Editing a nanobody against a Vagococcus DUF2187 domain-containing protein

The target, a DUF2187 domain-containing protein from Vagococcus: MEADKIMIGETYRCTSPLLKGNFMAKVEKMYDLSALVEVDSFEVNDADKVEDLNGRLVVPFYCIDKI

The starting nanobody, numbered sequentially rather than by an antibody scheme: QVQLVESGGGVVQPGRSLRLSCAASGFTSDNYIDGWYRQAPGKQRELVAYINSRSGVTNYADSVKGRFTISRDNSKNTMYLQMNSLKPEDTAVYYCARRILGEDSRKYWGQGTQVTVSS

All structures and binding effects described here are computational predictions, and none was measured in an experiment.

1. N52Y, in the binder's CDR2, sent computed binding far below that of the starting design. The asparagine had made a hydrogen bond to the backbone of target D40, and with tyrosine in its place the nanobody could not be positioned reliably. Bonding to the main chain takes a close approach, which a short amide probably allowed and a bulky ring did not.

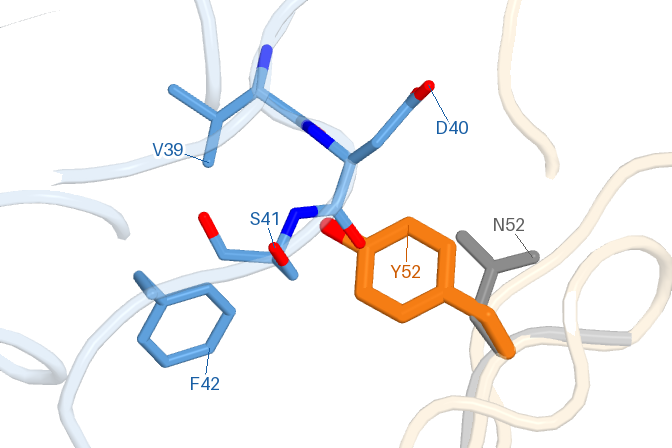
N52Y overlaid on the earlier pose, with the old side chain in gray, the new one in orange and target V39, D40, S41 and F42 in blue. These views use one predicted model apiece and draw its polar contacts as dashes; the text follows the consensus of the predictions, so the two can differ.

2. N31E+I33K, in CDR1, was strongly disfavored by the calculation. Binder N31 had no persistent partner, while I33 only grazed target V39, D40 and F42. The variant gave no dependable binding geometry. A lysine beside the target's phenylalanine ring may have been costly to desolvate, but its effect could not be separated from that of the glutamate.

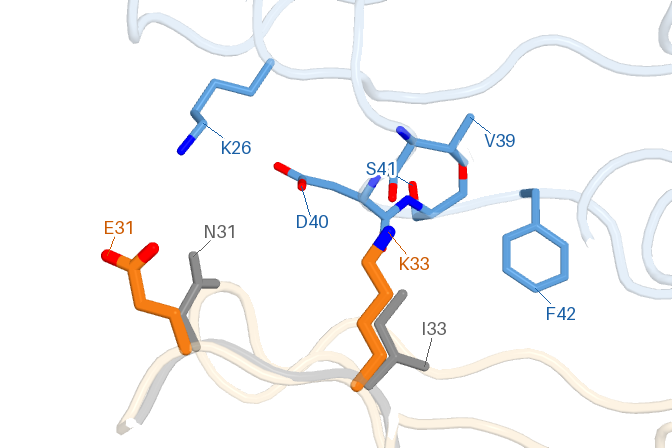
N31E+I33K overlaid on the earlier pose, near target K26, V39, D40 and F42.

3. I33Y+Y50T was expected to reduce affinity sharply. Binder I33 lay only lightly against the target, but Y50, in CDR2, rested on target S41, F42 and V44 and hydrogen-bonded to the F42 backbone. No convincing complex emerged after the edits. Threonine was probably too short to do the tyrosine's job, although the new ring at binder position 33 could also have interfered.

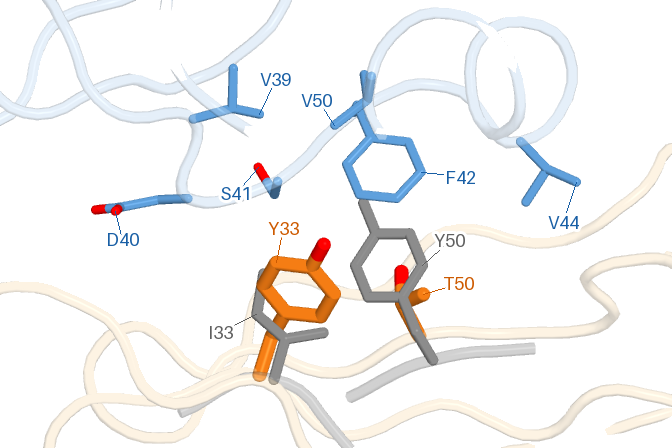
I33Y+Y50T with target V39, D40, S41, F42, V44 and V50.

4. With N59L in CDR2, computed binding fell steeply. The binder's asparagine had hydrogen-bonded to the backbone of target F42 while leaning on V44, and the variant's placement was uncertain. Leucine is similar in size and might seem a good partner for valine, but its side chain cannot form hydrogen bonds, which suggested that the polar contact was the valuable one.

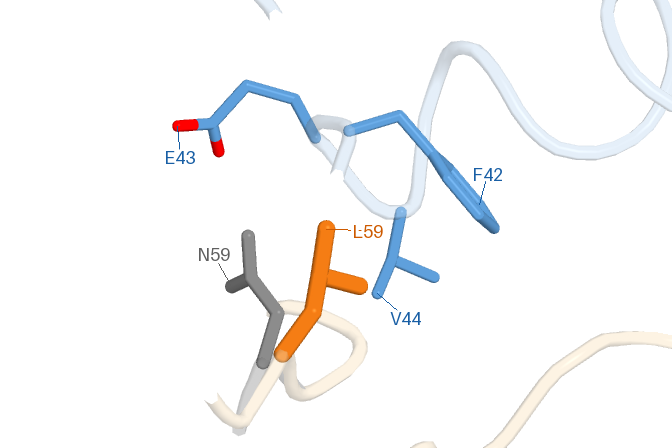
N59L superimposed on the earlier pose, beside target F42, E43 and V44.

5. The calculation heavily disfavored N52L. The starting arrangement, with binder N52 bonded to the target D40 backbone, gave way to one too uncertain to interpret. Since leucine is much closer to asparagine in size than tyrosine is, bulk alone seemed a poor explanation at this position. What both edits had removed was the amide.

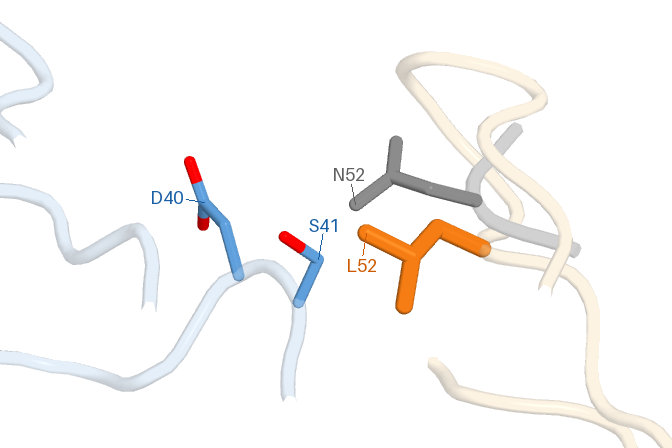
N52L beside target D40 and S41.

6. K107Y, in CDR3, brought a large drop in computed binding. The lysine had formed a salt bridge with E51, on a target helix, and the tyrosine variant had no well-defined position on the target. A neutral ring cannot balance a carboxylate's charge, so losing the ion pair was a plausible cause.

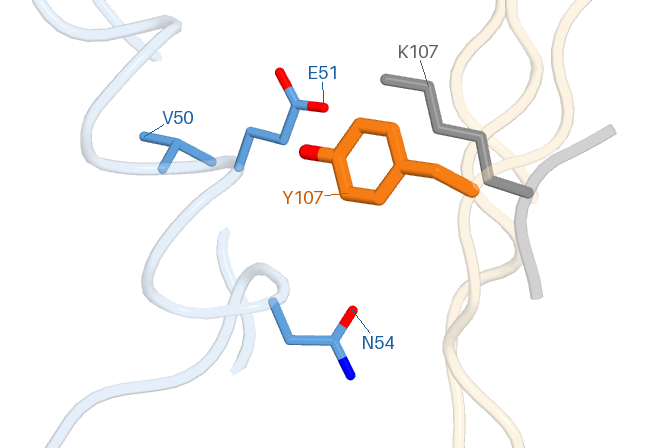
K107Y with target V50, E51 and N54.

7. N59R+K107H was expected to reduce affinity greatly. It replaced both the binder amide that held the target F42 backbone and the lysine paired with target E51, and no trustworthy pose remained. Arginine is much longer than asparagine, and histidine is shorter than lysine and mostly uncharged at neutral pH. Either edit could have done the damage.

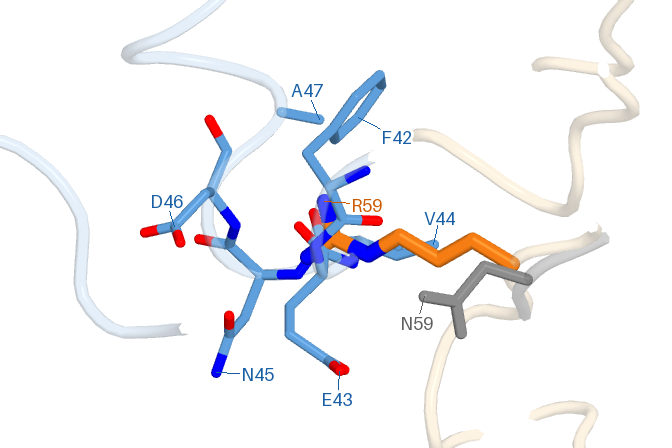
The N59R edit overlaid on the earlier pose, along target residues F42 through A47.

8. Computed binding went down with L101R, in CDR3. The leucine had lain against target E38. Arginine packed against E38 and D40, formed salt bridges with them and hydrogen-bonded to the target V39 backbone. Further along the loop, however, binder G102 and S105 lost their hydrogen bonds to target R56. A good local charge match apparently did not repay the disturbance to the rest of CDR3.

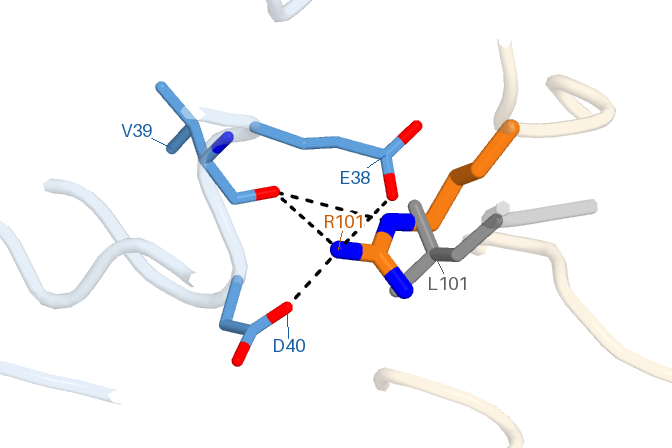
L101R with target E38, V39 and D40.

9. Y50N was strongly disfavored by the calculation. Where the tyrosine had covered target S41, F42 and V44 and bonded to the F42 backbone, asparagine scarcely reached F42. Binder N59 also came off target V44, and binder S105 lost its hydrogen bond to target R56. The ring thus seemed to supply both packing surface and the reach for a backbone bond, perhaps seating its neighbors as well.

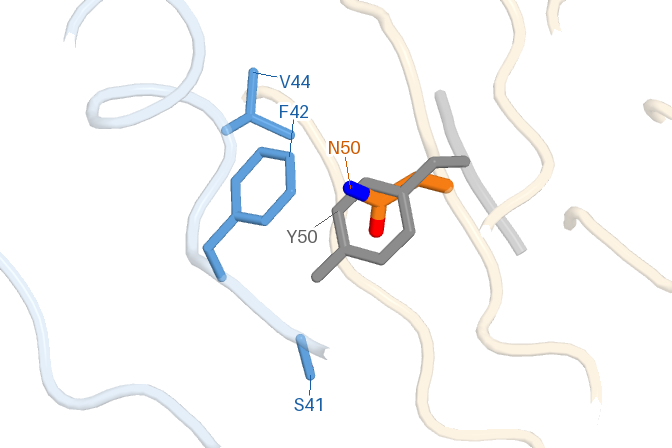
Y50N beside target S41, F42 and V44.

10. G102Y, in CDR3, lowered computed binding by a wide margin. The glycine backbone had hydrogen-bonded to target E38 and R56. Tyrosine kept only the E38 bond and packed against target K26 and E28, while the binder's E103 backbone picked up target R56 and binder S105 bonded to target E38. These contacts did not explain the loss, though the loop may have needed a conformation that glycine adopts more easily.

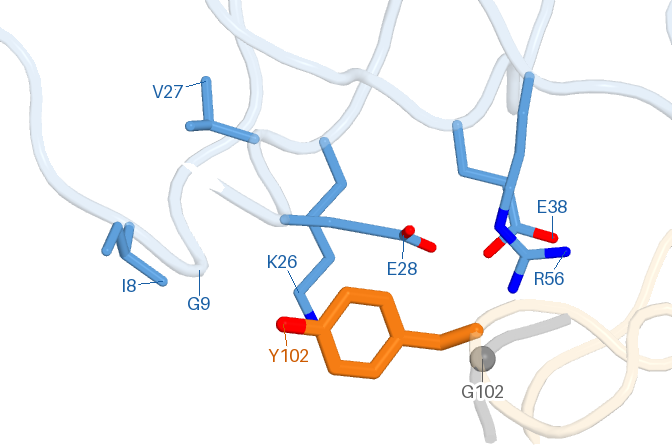
G102Y among target residues including K26, E28, E38 and R56.

11. R99Y+E103D, in CDR3, raised computed binding and replaced the starting design as the running best. Binder R99 had only brushed target N54 and G55, whereas tyrosine lay against E51 and N54 and hydrogen-bonded to the G55 backbone. Binder E103 had lacked a stable partner, but the shorter aspartate formed a salt bridge with target R56. Elsewhere, binder N31 and N52 gained hydrogen bonds to target E38 and D40, respectively, and binder I33 settled onto target F42. In exchange, framework L47 left target F42 and A47, and binder G102 lost its bond to target R56. Both the ring's packing and the new ion pair could have helped, but neither edit was tested alone.

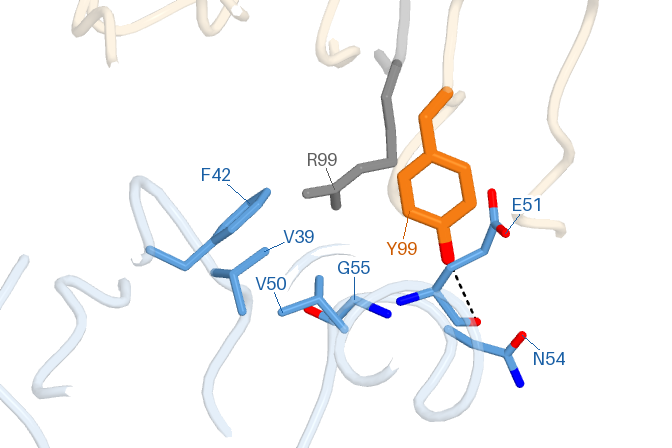
The R99Y edit with target V39, F42, V50, E51, N54 and G55.

12. N59R, made on the new running best, was expected to reduce affinity. The asparagine's hydrogen bond to the target F42 backbone and its packing on V44 gave way to glancing contacts with S41, F42 and V44. Binder Y50 also slipped off target S41, and binder N52 lost its bond to the target D40 side chain. Arginine seemed unable to reproduce the short amide's geometry.

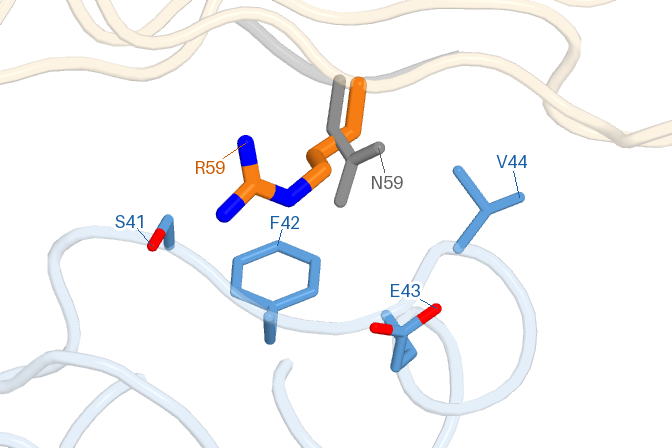
N59R with target S41, F42, E43 and V44.

13. The calculation disfavored N59T. Threonine merely skimmed target S41, F42 and V44, without the asparagine's backbone hydrogen bond or its packing, and no other contacts were lost. Being small and polar was evidently not enough. Together with leucine and arginine, this pointed to a need for a hydrogen-bonding group held at asparagine's particular reach.

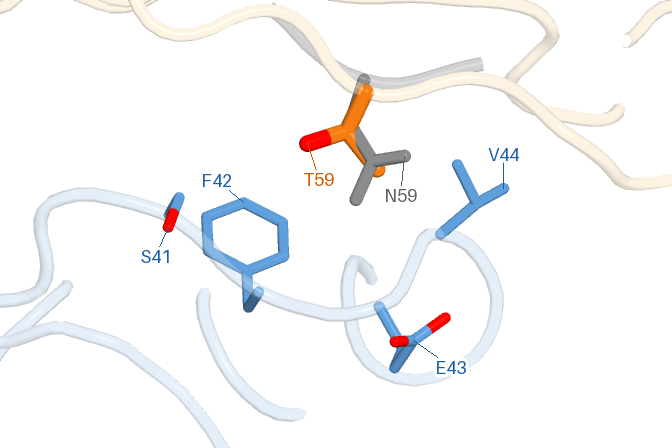
N59T with target S41, F42, E43 and V44.

14. Computed binding dropped sharply with Y50R. The tyrosine had spanned target S41, F42 and V44 and bonded to the F42 backbone, whereas the arginine variant could not be placed with any certainty. Arginine has length and hydrogen-bond donors, but a flexible, charged side chain was presumably a poor substitute for a rigid ring on this largely nonpolar patch.

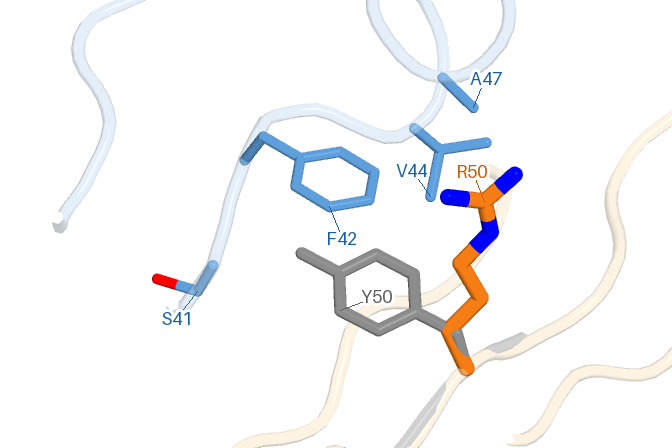
Y50R superimposed on the earlier pose, near target S41, F42, V44 and A47.

15. R54F+V57S, in CDR2, was expected to reduce affinity substantially. Binder R54 had sat near the like-charged target K26, and phenylalanine removed that apparent repulsion but found no lasting contact. At binder position 57, valine's packing against target S41 was exchanged for a serine hydrogen bond to target D40. The contacts offered no clear reason for so large a loss, nor did they show which edit caused it.

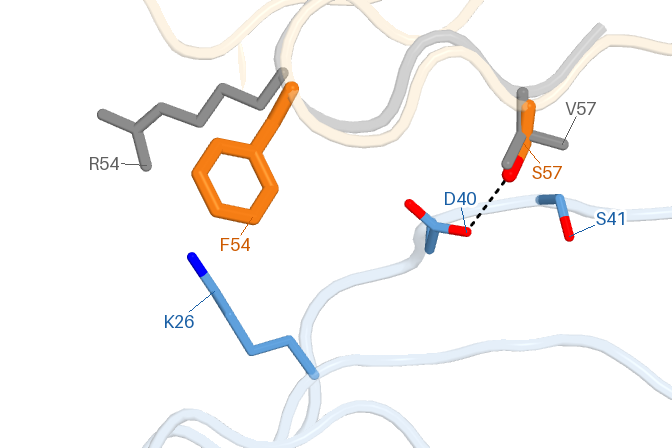
R54F+V57S with target K26, D40 and S41.

16. N52T was heavily disfavored by the calculation. In the running best, binder N52 hydrogen-bonded to both the backbone and the side chain of target D40, which threonine hardly reached. Binder Y50 also lost its packing on target S41, and binder Y99 and G102 lost their bonds to target G55 and E38, respectively. That these losses extended into CDR3 suggested the asparagine helped keep the whole binding face in register.

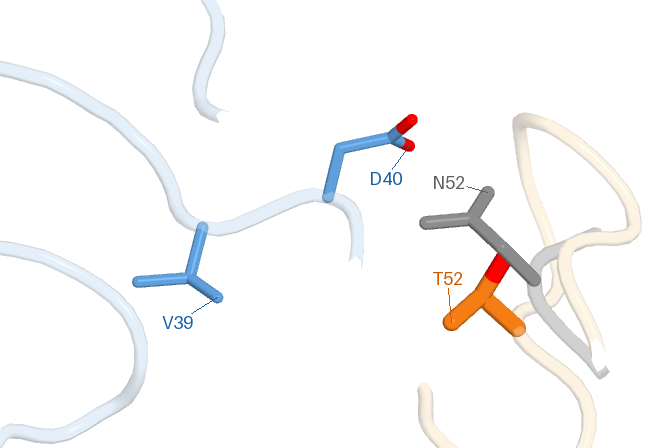
N52T beside target V39 and D40.

17. L101Y left computed binding about the same and was not kept. In the running best, the leucine made only light contact with target E38, V39 and G55. Tyrosine packed against E38 and G55 and hydrogen-bonded to the V39 backbone. Meanwhile, binder I33 came off target F42, and the bonds from binder Y99 to target G55 and from binder G102 to target E38 disappeared. The gains and losses appeared to cancel.

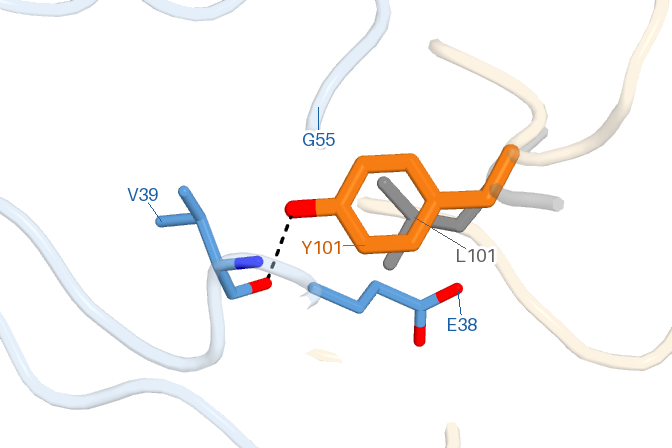
L101Y with target E38, V39 and G55.

18. With Y99F, computed binding went up, and the variant became the running best. Removing the hydroxyl ended the hydrogen bond to the target G55 backbone, but the ring stayed against target E51 and N54 and now packed on G55 too. Binder S105 lost a hydrogen bond to target N54. Ring packing therefore seemed to be what mattered here, and the hydroxyl may have cost more in desolvation or fit than its bond returned.

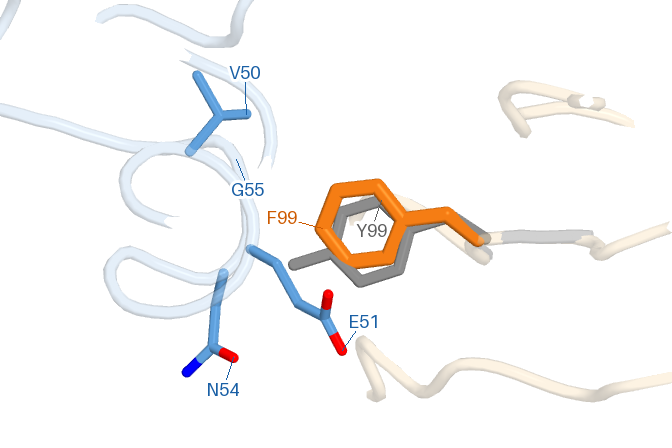
Y99F with target V50, E51, N54 and G55.

19. V57A was neither favored nor disfavored by the calculation, so the valine stayed. It had rested against target S41, while alanine made only faint contact with D40 and S41, implying that this packing contributed little. That hinted that R54F+V57S had suffered from the edit at binder position 54 or from serine's polarity, rather than simply from a smaller side chain at 57.

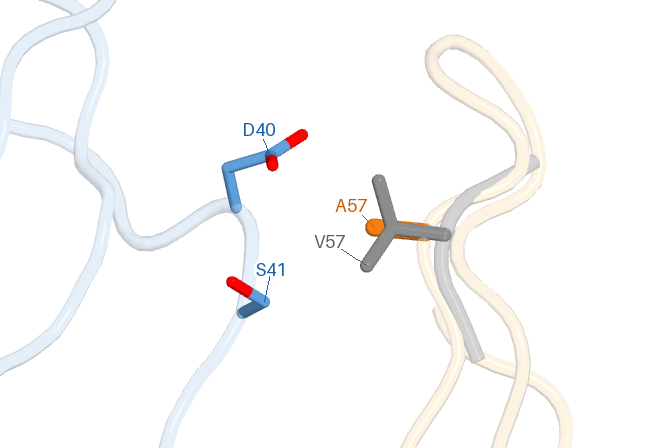
V57A beside target D40 and S41.

The best design overall was variant 18, which carried R99F+E103D relative to the start and had a confidently predicted interface: QVQLVESGGGVVQPGRSLRLSCAASGFTSDNYIDGWYRQAPGKQRELVAYINSRSGVTNYADSVKGRFTISRDNSKNTMYLQMNSLKPEDTAVYYCARFILGDDSRKYWGQGTQVTVSS

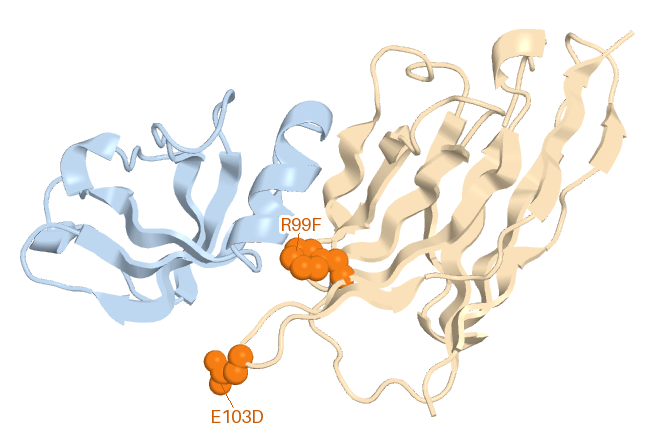
The whole final complex, with the target in pale blue, the binder in pale orange and the R99F+E103D side chains as orange spheres.

Taken together, the predictions favored a binder that gripped the target's main chain at D40 and F42 through CDR2. That called for short amides at binder N52 and N59, and for a tyrosine at 50 to cover target S41, F42 and V44 while bonding to the backbone. Every replacement tried at these positions lowered computed binding. Binder N31, I33, L47, S55 and V57 added surrounding contacts, with position 57 tolerating alanine.

In CDR3, the predictions favored an aromatic ring at 99 against target E51, N54 and G55, with phenylalanine ahead of tyrosine. They also favored an aspartate at 103 facing target R56, though only tested alongside that ring, and keeping the glycine at 102 and the lysine at 107 that paired with target E51. Binder position 101 accepted leucine or tyrosine better than arginine. The edits to avoid, by these calculations, were those that gave up CDR2's backbone hydrogen bonds, brought positive charge up to target F42 and V44, or put a bulky ring in place of binder G102. An added salt bridge or hydrogen bond did not by itself ensure higher predicted affinity, and had to be weighed against what the rest of the interface lost.